User: The site I want to cover on this target, the IS66 Orf2 like protein from Anaerobiospirillum thomasii, mixes three kinds of surface: the exposed edge of a β-strand, a greasy aromatic patch, and scattered charges. One small protein has to satisfy all three. These are the two chains.
Target sequence: MRFFETGEIYYCSAPVDWRMRMRSLSSYSSALLGINIRDKDCYVIFRNRHGNALRALHYRQGQMMMLEAALDEDRAKYPMVRIENGKAVFTLSREELACLFNRGVGAVTTSR
Starting binder sequence: GSEKIIFPTSEAALRYLDRAARAAGRETDVVRELRLALAELDANPPADVIERSVADDDGEPLLLSAERVQGNVVLGIAPLR

Modelled complex:
């Protein structure tokens, strides 16, 4: 199954309660972020407060899906702010998300 | 495909852009143009979206955007091709 090939990618900058799961995140997305994942081809990306876990919410063909990745090492974090060759100021690129969730290749971590 | 990040306020978006500039060691063209798009969005309340274009470091065109959606600020970057 291939993810992140199409659709818009929305990063939620505000942390969410990590006990929230697929249906709660869907309700949060529509009610507070203005994104109804059933209405468009998109992904909504959430991070926990510590920055070591990601959840991606997606809807496809009657299936609501939540993809999750977490770093298994102490104090490792997914990038919060990233600049590469002046092209992007956001966390992970589409290509990095695709590598992470389709191939199991870890995203490049940035330490401060 | 486009990538967008959602902030609860313009202040949160500007703080994010400040951190991006610090991480890069300078005010990049992308950061500067996103600040300008956000400033224009905030100065023109009837507008829901402001778009600007900029060349990346390789000379390839990027479409930058600042939108207001249900009181949130959404910054976006996409290739123009």
């Amino acid at each position: 199954m291939r993810f992140f090939e199409t659709g818009e990618i929305y990063y939620c900058s505000a942390p969410v309660d990590w006990r929230m799961r697929m249906r709660s995140l869907s309700s949060y997305s529509s009610a507070l972020l203005g994104i109804n994942i059933r209405d468009k081809d998109c992904y909504v990306i959430f991070r926990n407060r510590h920055g070591n876990a990601l959840r991606a919410l997606h809807y496809r063909q009657g299936q609501m899906m939540m993809l999750e990745a977490a770093l298994d090492e102490d104090r490792a974090k997914y990038p919060m702010v990233r600049i590469e060759n002046g092209k992007a100021v956001f966390t992970l690129s589409r290509e990095e998300l695709a590598c992470l969730f389709n191939r199991g290749v870890g995203a490049v971590t940035t330490s401060r | 495909g486009s990538e967008k990040i959602i902030f609860p306020t313009s202040e949160a978006a500007l703080r994010y852009l400040d951190r991006a500039a610090r991480a890069a060691g300078r005010e990049t063209d992308v950061v500067r143009e996103l600040r300008l798009a956000l400033a224009e969005l905030d100065a023109n309340p009837p507008a829901d979206v402001i778009e600007r274009s900029v060349a990346d470091d390789d000379g390839e065109p990027l479409l930058l955007s600042a939108e207001r959606v249900q009181g949130n600020v959404v910054l976006g970057i996409a290739p123009l091709r």
What does the starting binder do there?

Expert: Its first strand lines up with the target strand running from Glu8 to Tyr11, so the two backbones hydrogen-bond. Binder Lys4 pairs its charge with target Glu8, while Ile5, Tyr16, Leu75 and Ile77 gather around target Phe90. At the rim, binder Asp58 faces target Lys87. Nothing here has been measured: structures and outcomes alike are computed. The starting design is the reference until a candidate is predicted to beat it.

User: Take Leu75, on the binder's fourth strand, where it packs against target Phe90. How is the predicted favourability of binding affected by L75N?

Expert: It is predicted to go down, by a large margin, so the reference stays. The model finds no placement it trusts, which leaves no new contacts to read. A likely reason is that asparagine puts a polar group where a greasy one met an aromatic ring.

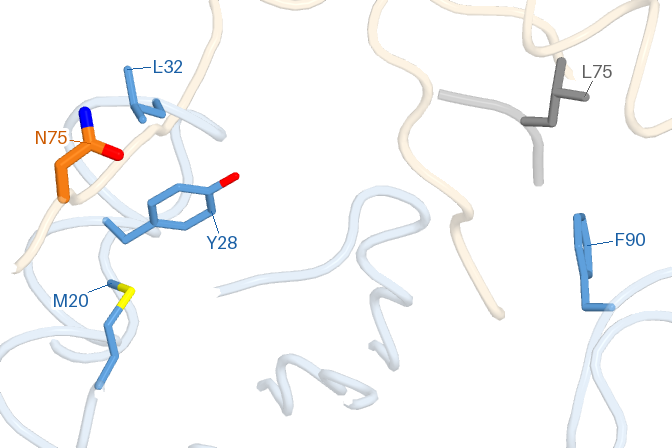
Close-up of L75N laid onto the earlier design's pose, with the old side chain in gray, the new one in orange and target residues Met20, Tyr28, Leu32 and Phe90 in blue. Dashes in these pictures mark polar contacts in a single prediction; the text follows the consensus of the predictions, so the two can differ.

User: Pro8 sits in the loop after the first strand and only grazes target Ser13. Might the P8V candidate be expected to bind more poorly?

Expert: Yes, far more poorly, and the reference is kept. Again the model settles on no reliable pose. So slight a contact doesn't explain so large a drop. Proline is unusually rigid, so the loop's shape may matter more than its touch on the target, but that is only an inference.

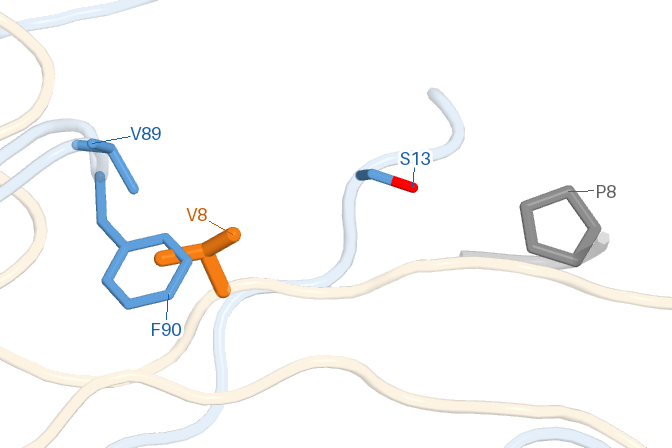
Close-up of P8V laid onto the earlier design's pose, with target residues Ser13, Val89 and Phe90.

User: The next candidate carries two mutations, K4L and D57Q. Lys4, on the first strand, forms a salt bridge with target Glu8, lies on Tyr10 and shares backbone hydrogen bonds with Ile9 and Tyr11. Asp57, in a loop, skims target Asn85 and Gly86. Is the pair predicted to improve on the reference?

Expert: No, it is a predicted step backward, and it is dropped. Leu4 keeps the backbone bonds and the packing on Tyr10, and Gln57 gains a hydrogen bond to Asn85. The salt bridge is gone, though, as is binder Ser2's hydrogen bond to Glu8. Leucine probably gives up the charge attraction without a new contact in exchange, although the two mutations aren't separated here.

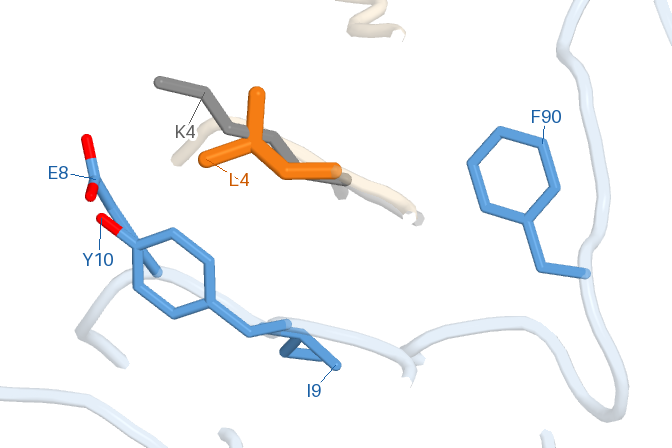
Close-up of K4L, with target residues Glu8, Ile9, Tyr10 and Phe90.

User: What about K4V together with R19Q? Lys4 has the same contacts as before, and Arg19, on the first helix, just reaches target Met80 and Val81. Is predicted binding worse or better?

Expert: Much worse, so the reference is unchanged. No dependable pose emerges. Valine is short and uncharged, so it can't replace lysine's attraction to Glu8, which may be part of the trouble. R19Q can't be cleared, since the two were tried together.

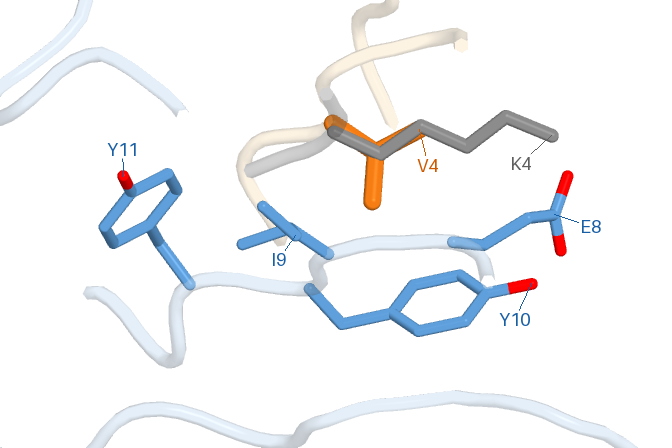
Close-up of K4V laid onto the earlier design's pose, with target residues Glu8, Ile9, Tyr10 and Tyr11.

User: Ala23, on the first helix, has only a faint contact with target Val81. How would A23W affect the predicted favourability of binding?

Expert: It is predicted to be essentially unaffected, and the mutation isn't carried forward. Trp23 now packs against target Arg82. The larger side chain finds a surface to rest on, but that extra contact seems to bring little net benefit.

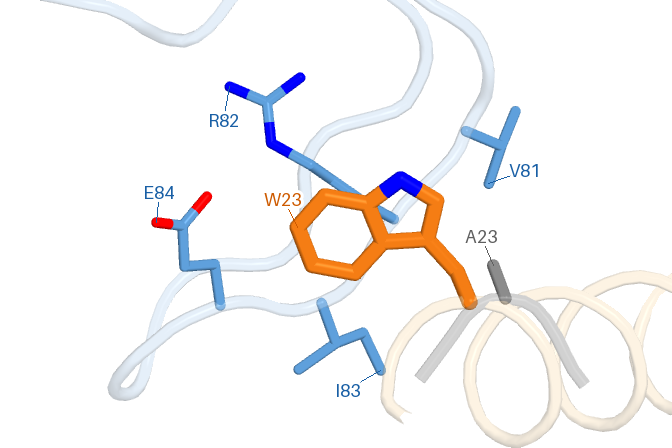
Close-up of A23W, with target residues Val81, Arg82, Ile83 and Glu84.

User: Now V30L with D58G. Val30, on the second helix, lightly touches target Gly86, and Asp58, in a loop, holds a salt bridge with target Lys87. Might this candidate be expected to bind more poorly?

Expert: No, binding should be similar, and the reference stays put. Leu30 packs on Lys87 and Ala88, and binder Arg19 now rests on Met80, while Gly58 has no lasting contact with the target. The added packing may roughly offset the lost charge pair.

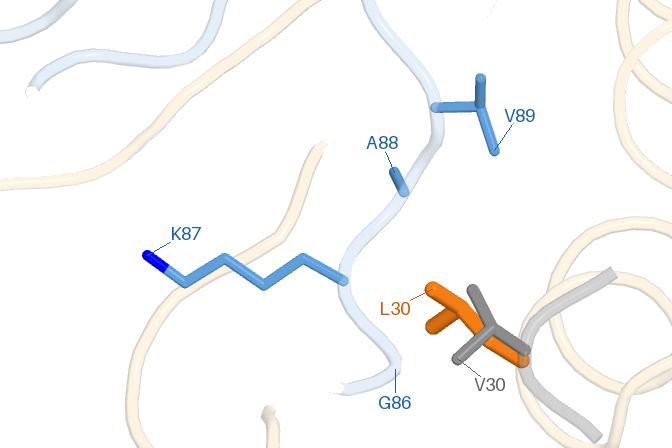
Close-up of V30L, with target residues Gly86, Lys87, Ala88 and Val89.

User: Consider F7N plus L17F. Phe7, on the first strand, packs on target Ser13, whereas Leu17, on the first helix, has no steady contact with the target. Is this predicted to be an improvement on the reference?

Expert: No, it is a large predicted step backward, and it is discarded. The model offers no pose worth reading. Asparagine lacks the greasy ring that covered Ser13, which may contribute, but L17F could equally be at fault.

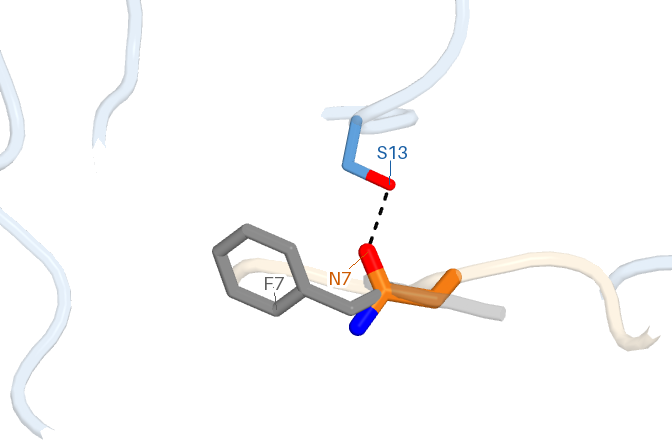
Close-up of F7N, with target residue Ser13.

User: And V30A with G76S? Val30 has its light touch on Gly86, and Gly76, on the fourth strand, brushes target Phe90. Is predicted binding worse or better?

Expert: Neither; it comes out about the same, and the reference doesn't change. Ala30 and Ser76 both lack steady target contact. Elsewhere, Arg19 packs on Met80 and binder Gln70 gains a hydrogen bond to the backbone of Gly34. The original contacts were so slight that trimming them probably costs little.

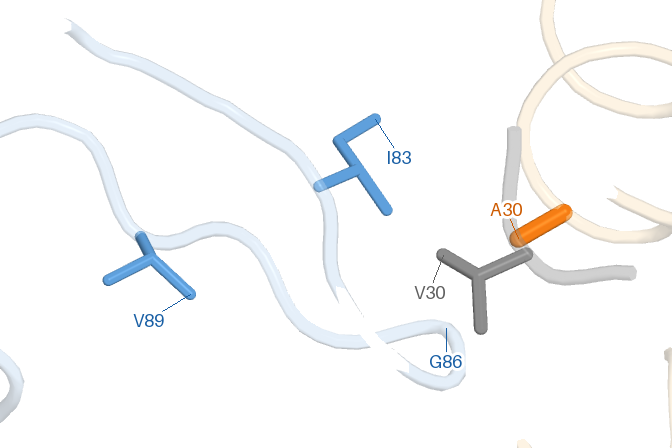
Close-up of V30A, with target residues Ile83, Gly86 and Val89.

User: Next, E3Y and G76L together. Glu3, on the first strand, packs on target Ser93 and its side chain hydrogen-bonds to the backbone of Arg94. Gly76 is still the residue brushing Phe90. What happens to the predicted favourability?

Expert: It is predicted to fall sharply, so neither mutation is kept. There is no trustworthy pose. Both replacements are much bulkier than what they replace, and crowding is a possible cause, but this candidate can't show which one matters.

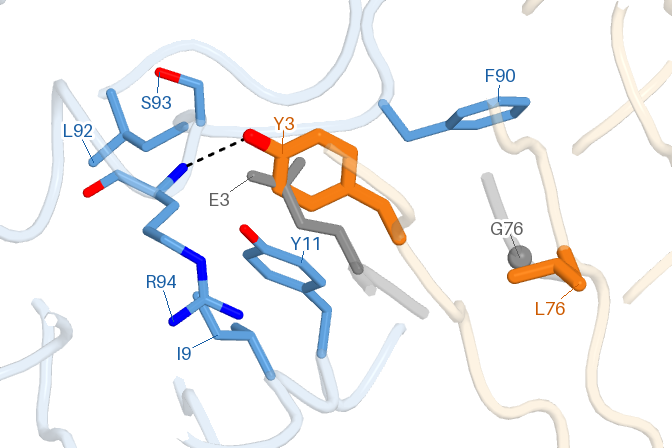
Close-up of E3Y and G76L, with target residues Ile9, Tyr11, Phe90, Leu92, Ser93 and Arg94.

User: Go back to Lys4, with its salt bridge to Glu8, its packing on Tyr10 and its backbone bonds. Might K4Q alone be expected to bind more poorly?

Expert: Yes, poorer binding is expected, and Lys4 stays. Gln4 hydrogen-bonds to Glu8 and keeps both the packing and the backbone bonds, while Val30 newly packs on Lys87. What has gone is the positive charge, so a neutral hydrogen bond probably replaces the salt bridge only in part.

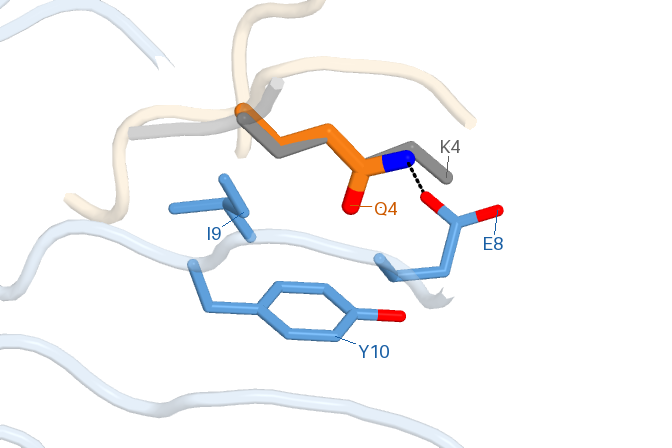
Close-up of K4Q, with target residues Glu8, Ile9 and Tyr10.

User: Gln70 sits in the loop before the fourth strand and packs on target Gly34. Is Q70R predicted to be an improvement on the reference?

Expert: Yes, an improvement, and this candidate becomes the reference. Arg70 still packs on Gly34 and adds a side-chain hydrogen bond to the backbone of Ala31, although binder Ile77 loses its packing on Phe90. Arginine's longer, polar side chain probably reaches backbone that glutamine didn't.

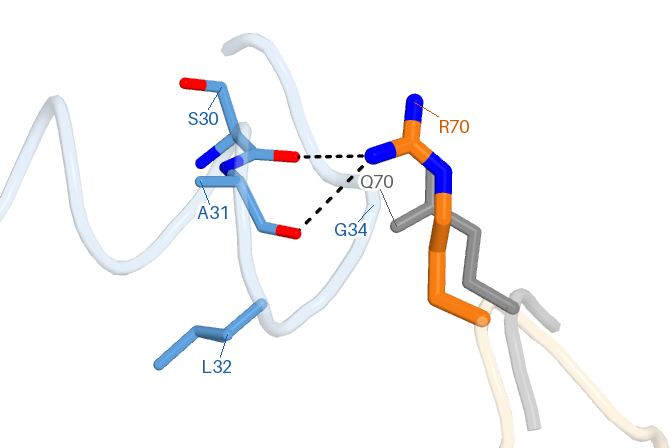
Close-up of Q70R, with target residues Ser30, Ala31, Leu32 and Gly34.

User: With Arg70 in place, try E3F and D56E. Glu3 now packs on target Tyr11 and still bonds to the backbone of Arg94. Asp56, on the second strand, barely meets Asn85. Is predicted binding worse or better?

Expert: Neither, it is about level, so the reference remains. Phe3 packs on Tyr11 and Phe90, but the bond to Arg94 goes, and so do binder Ser2's hydrogen bonds to Glu8 and Ile9. Glu56 has no steady contact. Aromatic packing gained and polar contacts lost may simply balance.

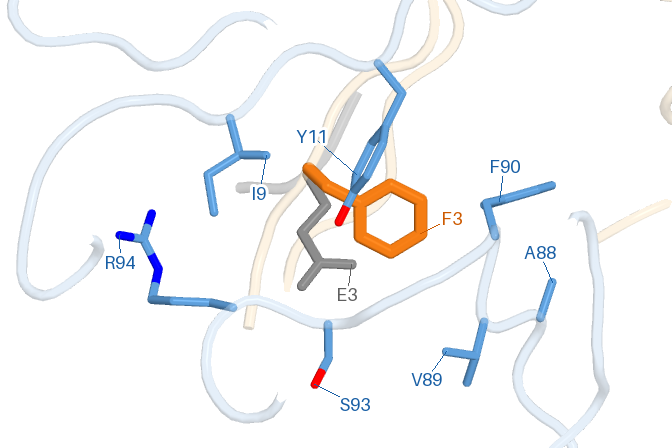
Close-up of E3F, with target residues Ile9, Tyr11, Ala88, Val89, Phe90, Ser93 and Arg94.

User: Gly1, at the binder's loose front end, barely touches target Arg94. How would G1Y change the predicted favourability of binding?

Expert: It is predicted to leave it unaffected, and Gly1 is retained. Tyr1 packs on target Thr6, Gly7 and Arg94, yet the Lys4 salt bridge with Glu8 and binder Ala24's packing on Ile83 both disappear. The new packing may be paid for by those losses.

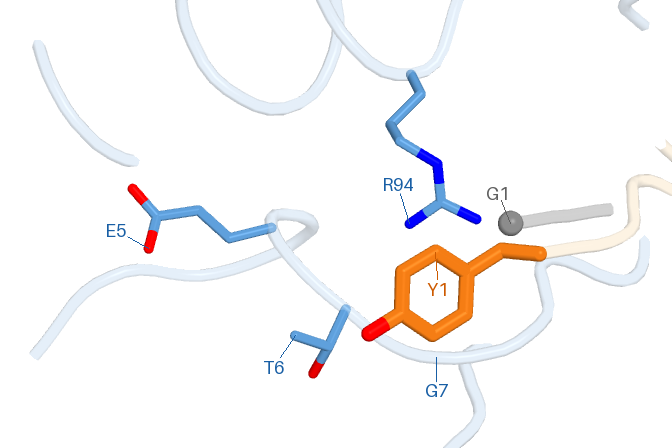
Close-up of G1Y, with target residues Glu5, Thr6, Gly7 and Arg94.

User: Arg70 packs on Gly34 and hydrogen-bonds to the backbone of Ala31. Might R70L be expected to bind more poorly?

Expert: Yes, far more poorly, so Arg70 stays. The model has no firm pose to show. Leucine has a fair size but can't hydrogen-bond through its side chain, which is probably a handicap beside exposed backbone.

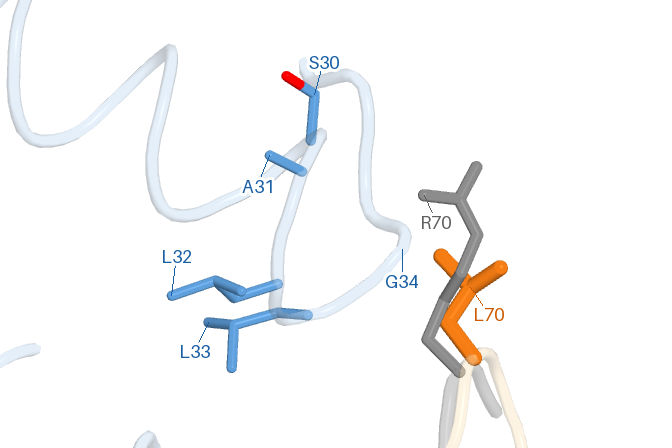
Close-up of R70L laid onto the earlier design's pose, with target residues Ser30, Ala31, Leu32, Leu33 and Gly34.

User: Now K4F with Y16H. Lys4 has its salt bridge to Glu8, its packing on Tyr10 and its backbone bonds to Ile9 and Tyr11. Tyr16, on the first helix, packs on Val81 and Phe90 and hydrogen-bonds to the backbone of Val89. Is the pair predicted to improve on the reference?

Expert: Yes, an improvement, and both mutations are carried forward. Phe4 packs on Glu8 and Tyr10 with the backbone bonds intact. His16 keeps its bond to Val89 and packs there instead. Ser2's hydrogen bond to Glu8 and Ala24's packing on Ile83 are lost. Phenylalanine's broad aromatic face against Tyr10 may more than repay the missing charge, but the pair was tested only together.

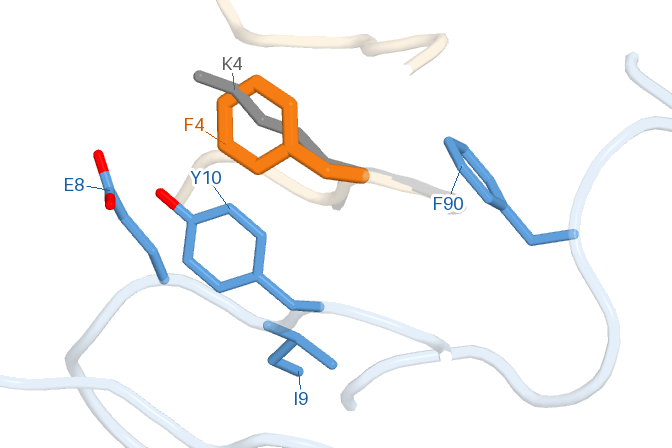
Close-up of K4F, with target residues Glu8, Ile9, Tyr10 and Phe90.

User: From that new reference, take F4L and R70N. Phe4 packs on Glu8 and Tyr10 and pairs backbones with Ile9 and Tyr11. Arg70 packs on Gly34 and bonds to the backbone of Ser30 and Ala31. Is predicted binding worse or better?

Expert: Much worse, so the reference holds. Oddly, Leu4 keeps every listed contact, and Asn70 still packs on Gly34 and bonds to the backbone of Ala31 and Leu32, having lost Ser30. These contacts don't account for so large a drop. Both side chains are smaller than before, which may weaken the fit in ways a contact list misses.

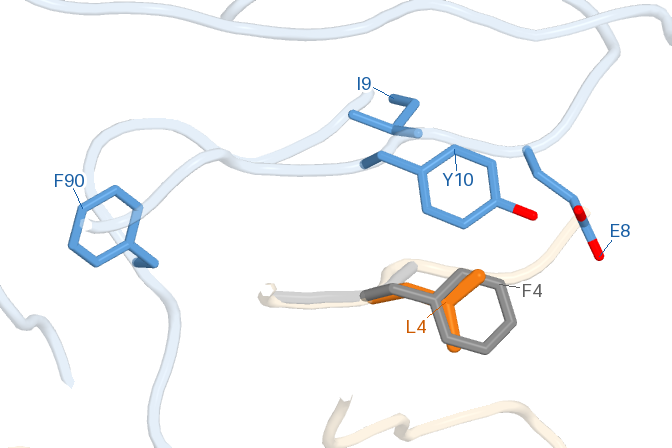
Close-up of F4L, with target residues Glu8, Ile9, Tyr10 and Phe90.

User: G1Y returns, this time with E67Q. Gly1 barely touches Arg94, and Glu67, on the third strand, has no steady target contact. Where does the predicted favourability go?

Expert: Down, by a large predicted margin, and the candidate is set aside. No reliable pose is found, and the old contacts don't explain it. G1Y alone was neutral on an earlier reference, so E67Q, the combination or the changed background could be responsible.

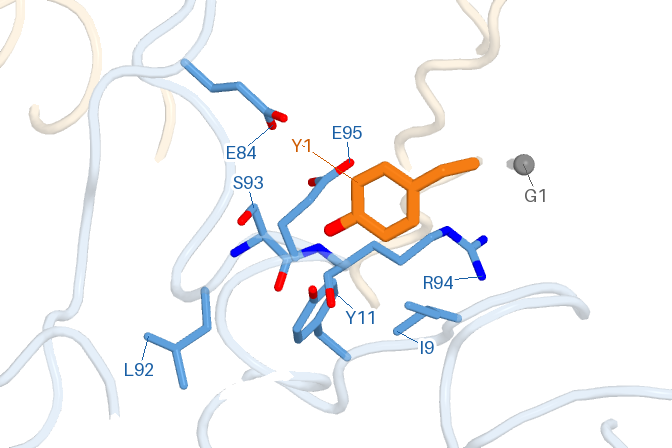
Close-up of G1Y laid onto the earlier design's pose, with target residues Ile9, Tyr11, Glu84, Leu92, Ser93, Arg94 and Glu95.

User: Try E3R with F7P. Glu3 packs on Phe90 and bonds to the backbone of Arg94, and Phe7 packs on Ser13. Might this candidate be expected to bind more poorly?

Expert: Yes, far more poorly, and the reference stands. The pose is again unreliable. E3R brings a positive charge close to target Arg94, and that repulsion may hurt, but F7P arrived with it and can't be ruled out.

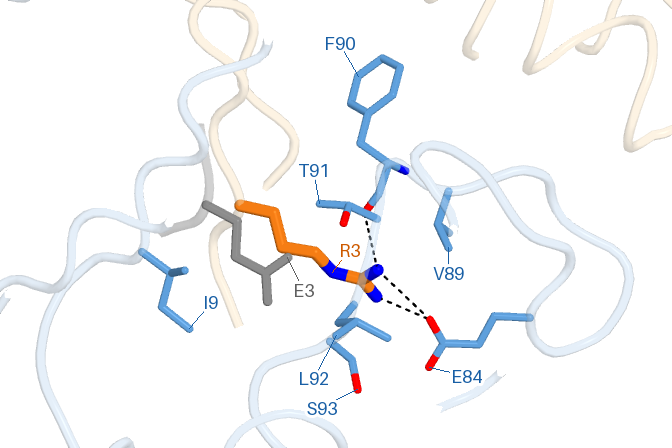
Close-up of E3R, with target residues Ile9, Glu84, Val89, Phe90, Thr91, Leu92 and Ser93.

User: Which design comes out on top overall?

Expert: The one carrying K4F, Y16H and Q70R. It is predicted to bind far better than the starting design, and its modelled interface is a confident one.
Final binder sequence: GSEFIIFPTSEAALRHLDRAARAAGRETDVVRELRLALAELDANPPADVIERSVADDDGEPLLLSAERVRGNVVLGIAPLR

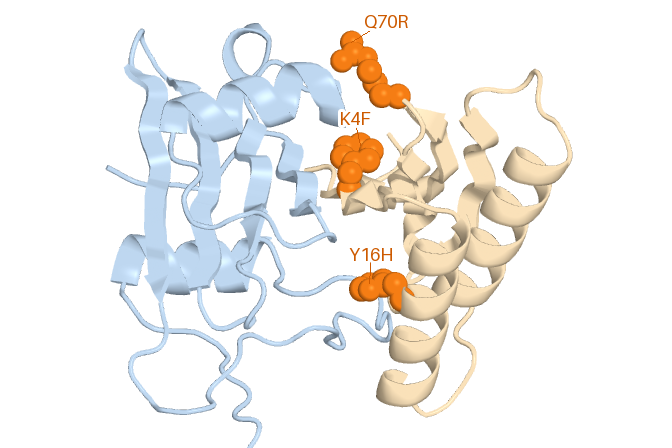
The whole final complex, with the target in pale blue, the binder in pale orange and the side chains that differ from the start as orange spheres.

User: So what does this target want from a binder?

Expert: The predictions favor a first strand that keeps its backbone pairing with Ile9, Tyr11 and Ser13. That pairing isn't enough alone, since several weaker candidates retained it.

At position 4, over Glu8 and Tyr10, they favor a broad aromatic side chain, with lysine the next best seen. Glutamine alone was worse, and leucine and valine fell short in paired candidates. Phenylalanine's own share is unsettled because it came with His16, which suits the spot by Val89.

Position 70 has the clearest lesson: a long side chain that can hydrogen-bond to the backbone around Ala31. Arginine alone beat glutamine, and leucine alone did great harm. Asparagine also failed, but alongside F4L.

Near Phe90, position 75 should stay greasy, as asparagine there was heavily penalized. Keeping Pro8 is also favored, though the contacts don't say why. Phe7 looks worth keeping over Ser13, but both of its replacements came with partners. At position 3, glutamate works and phenylalanine was tolerated beside D56E. Tyrosine and arginine appeared only in failed pairs, so doubt remains there.

Extra bulk at positions 1, 23 and 30 found new contacts without a predicted gain. The thing to avoid is trading a well-matched central contact for more surface at the rim.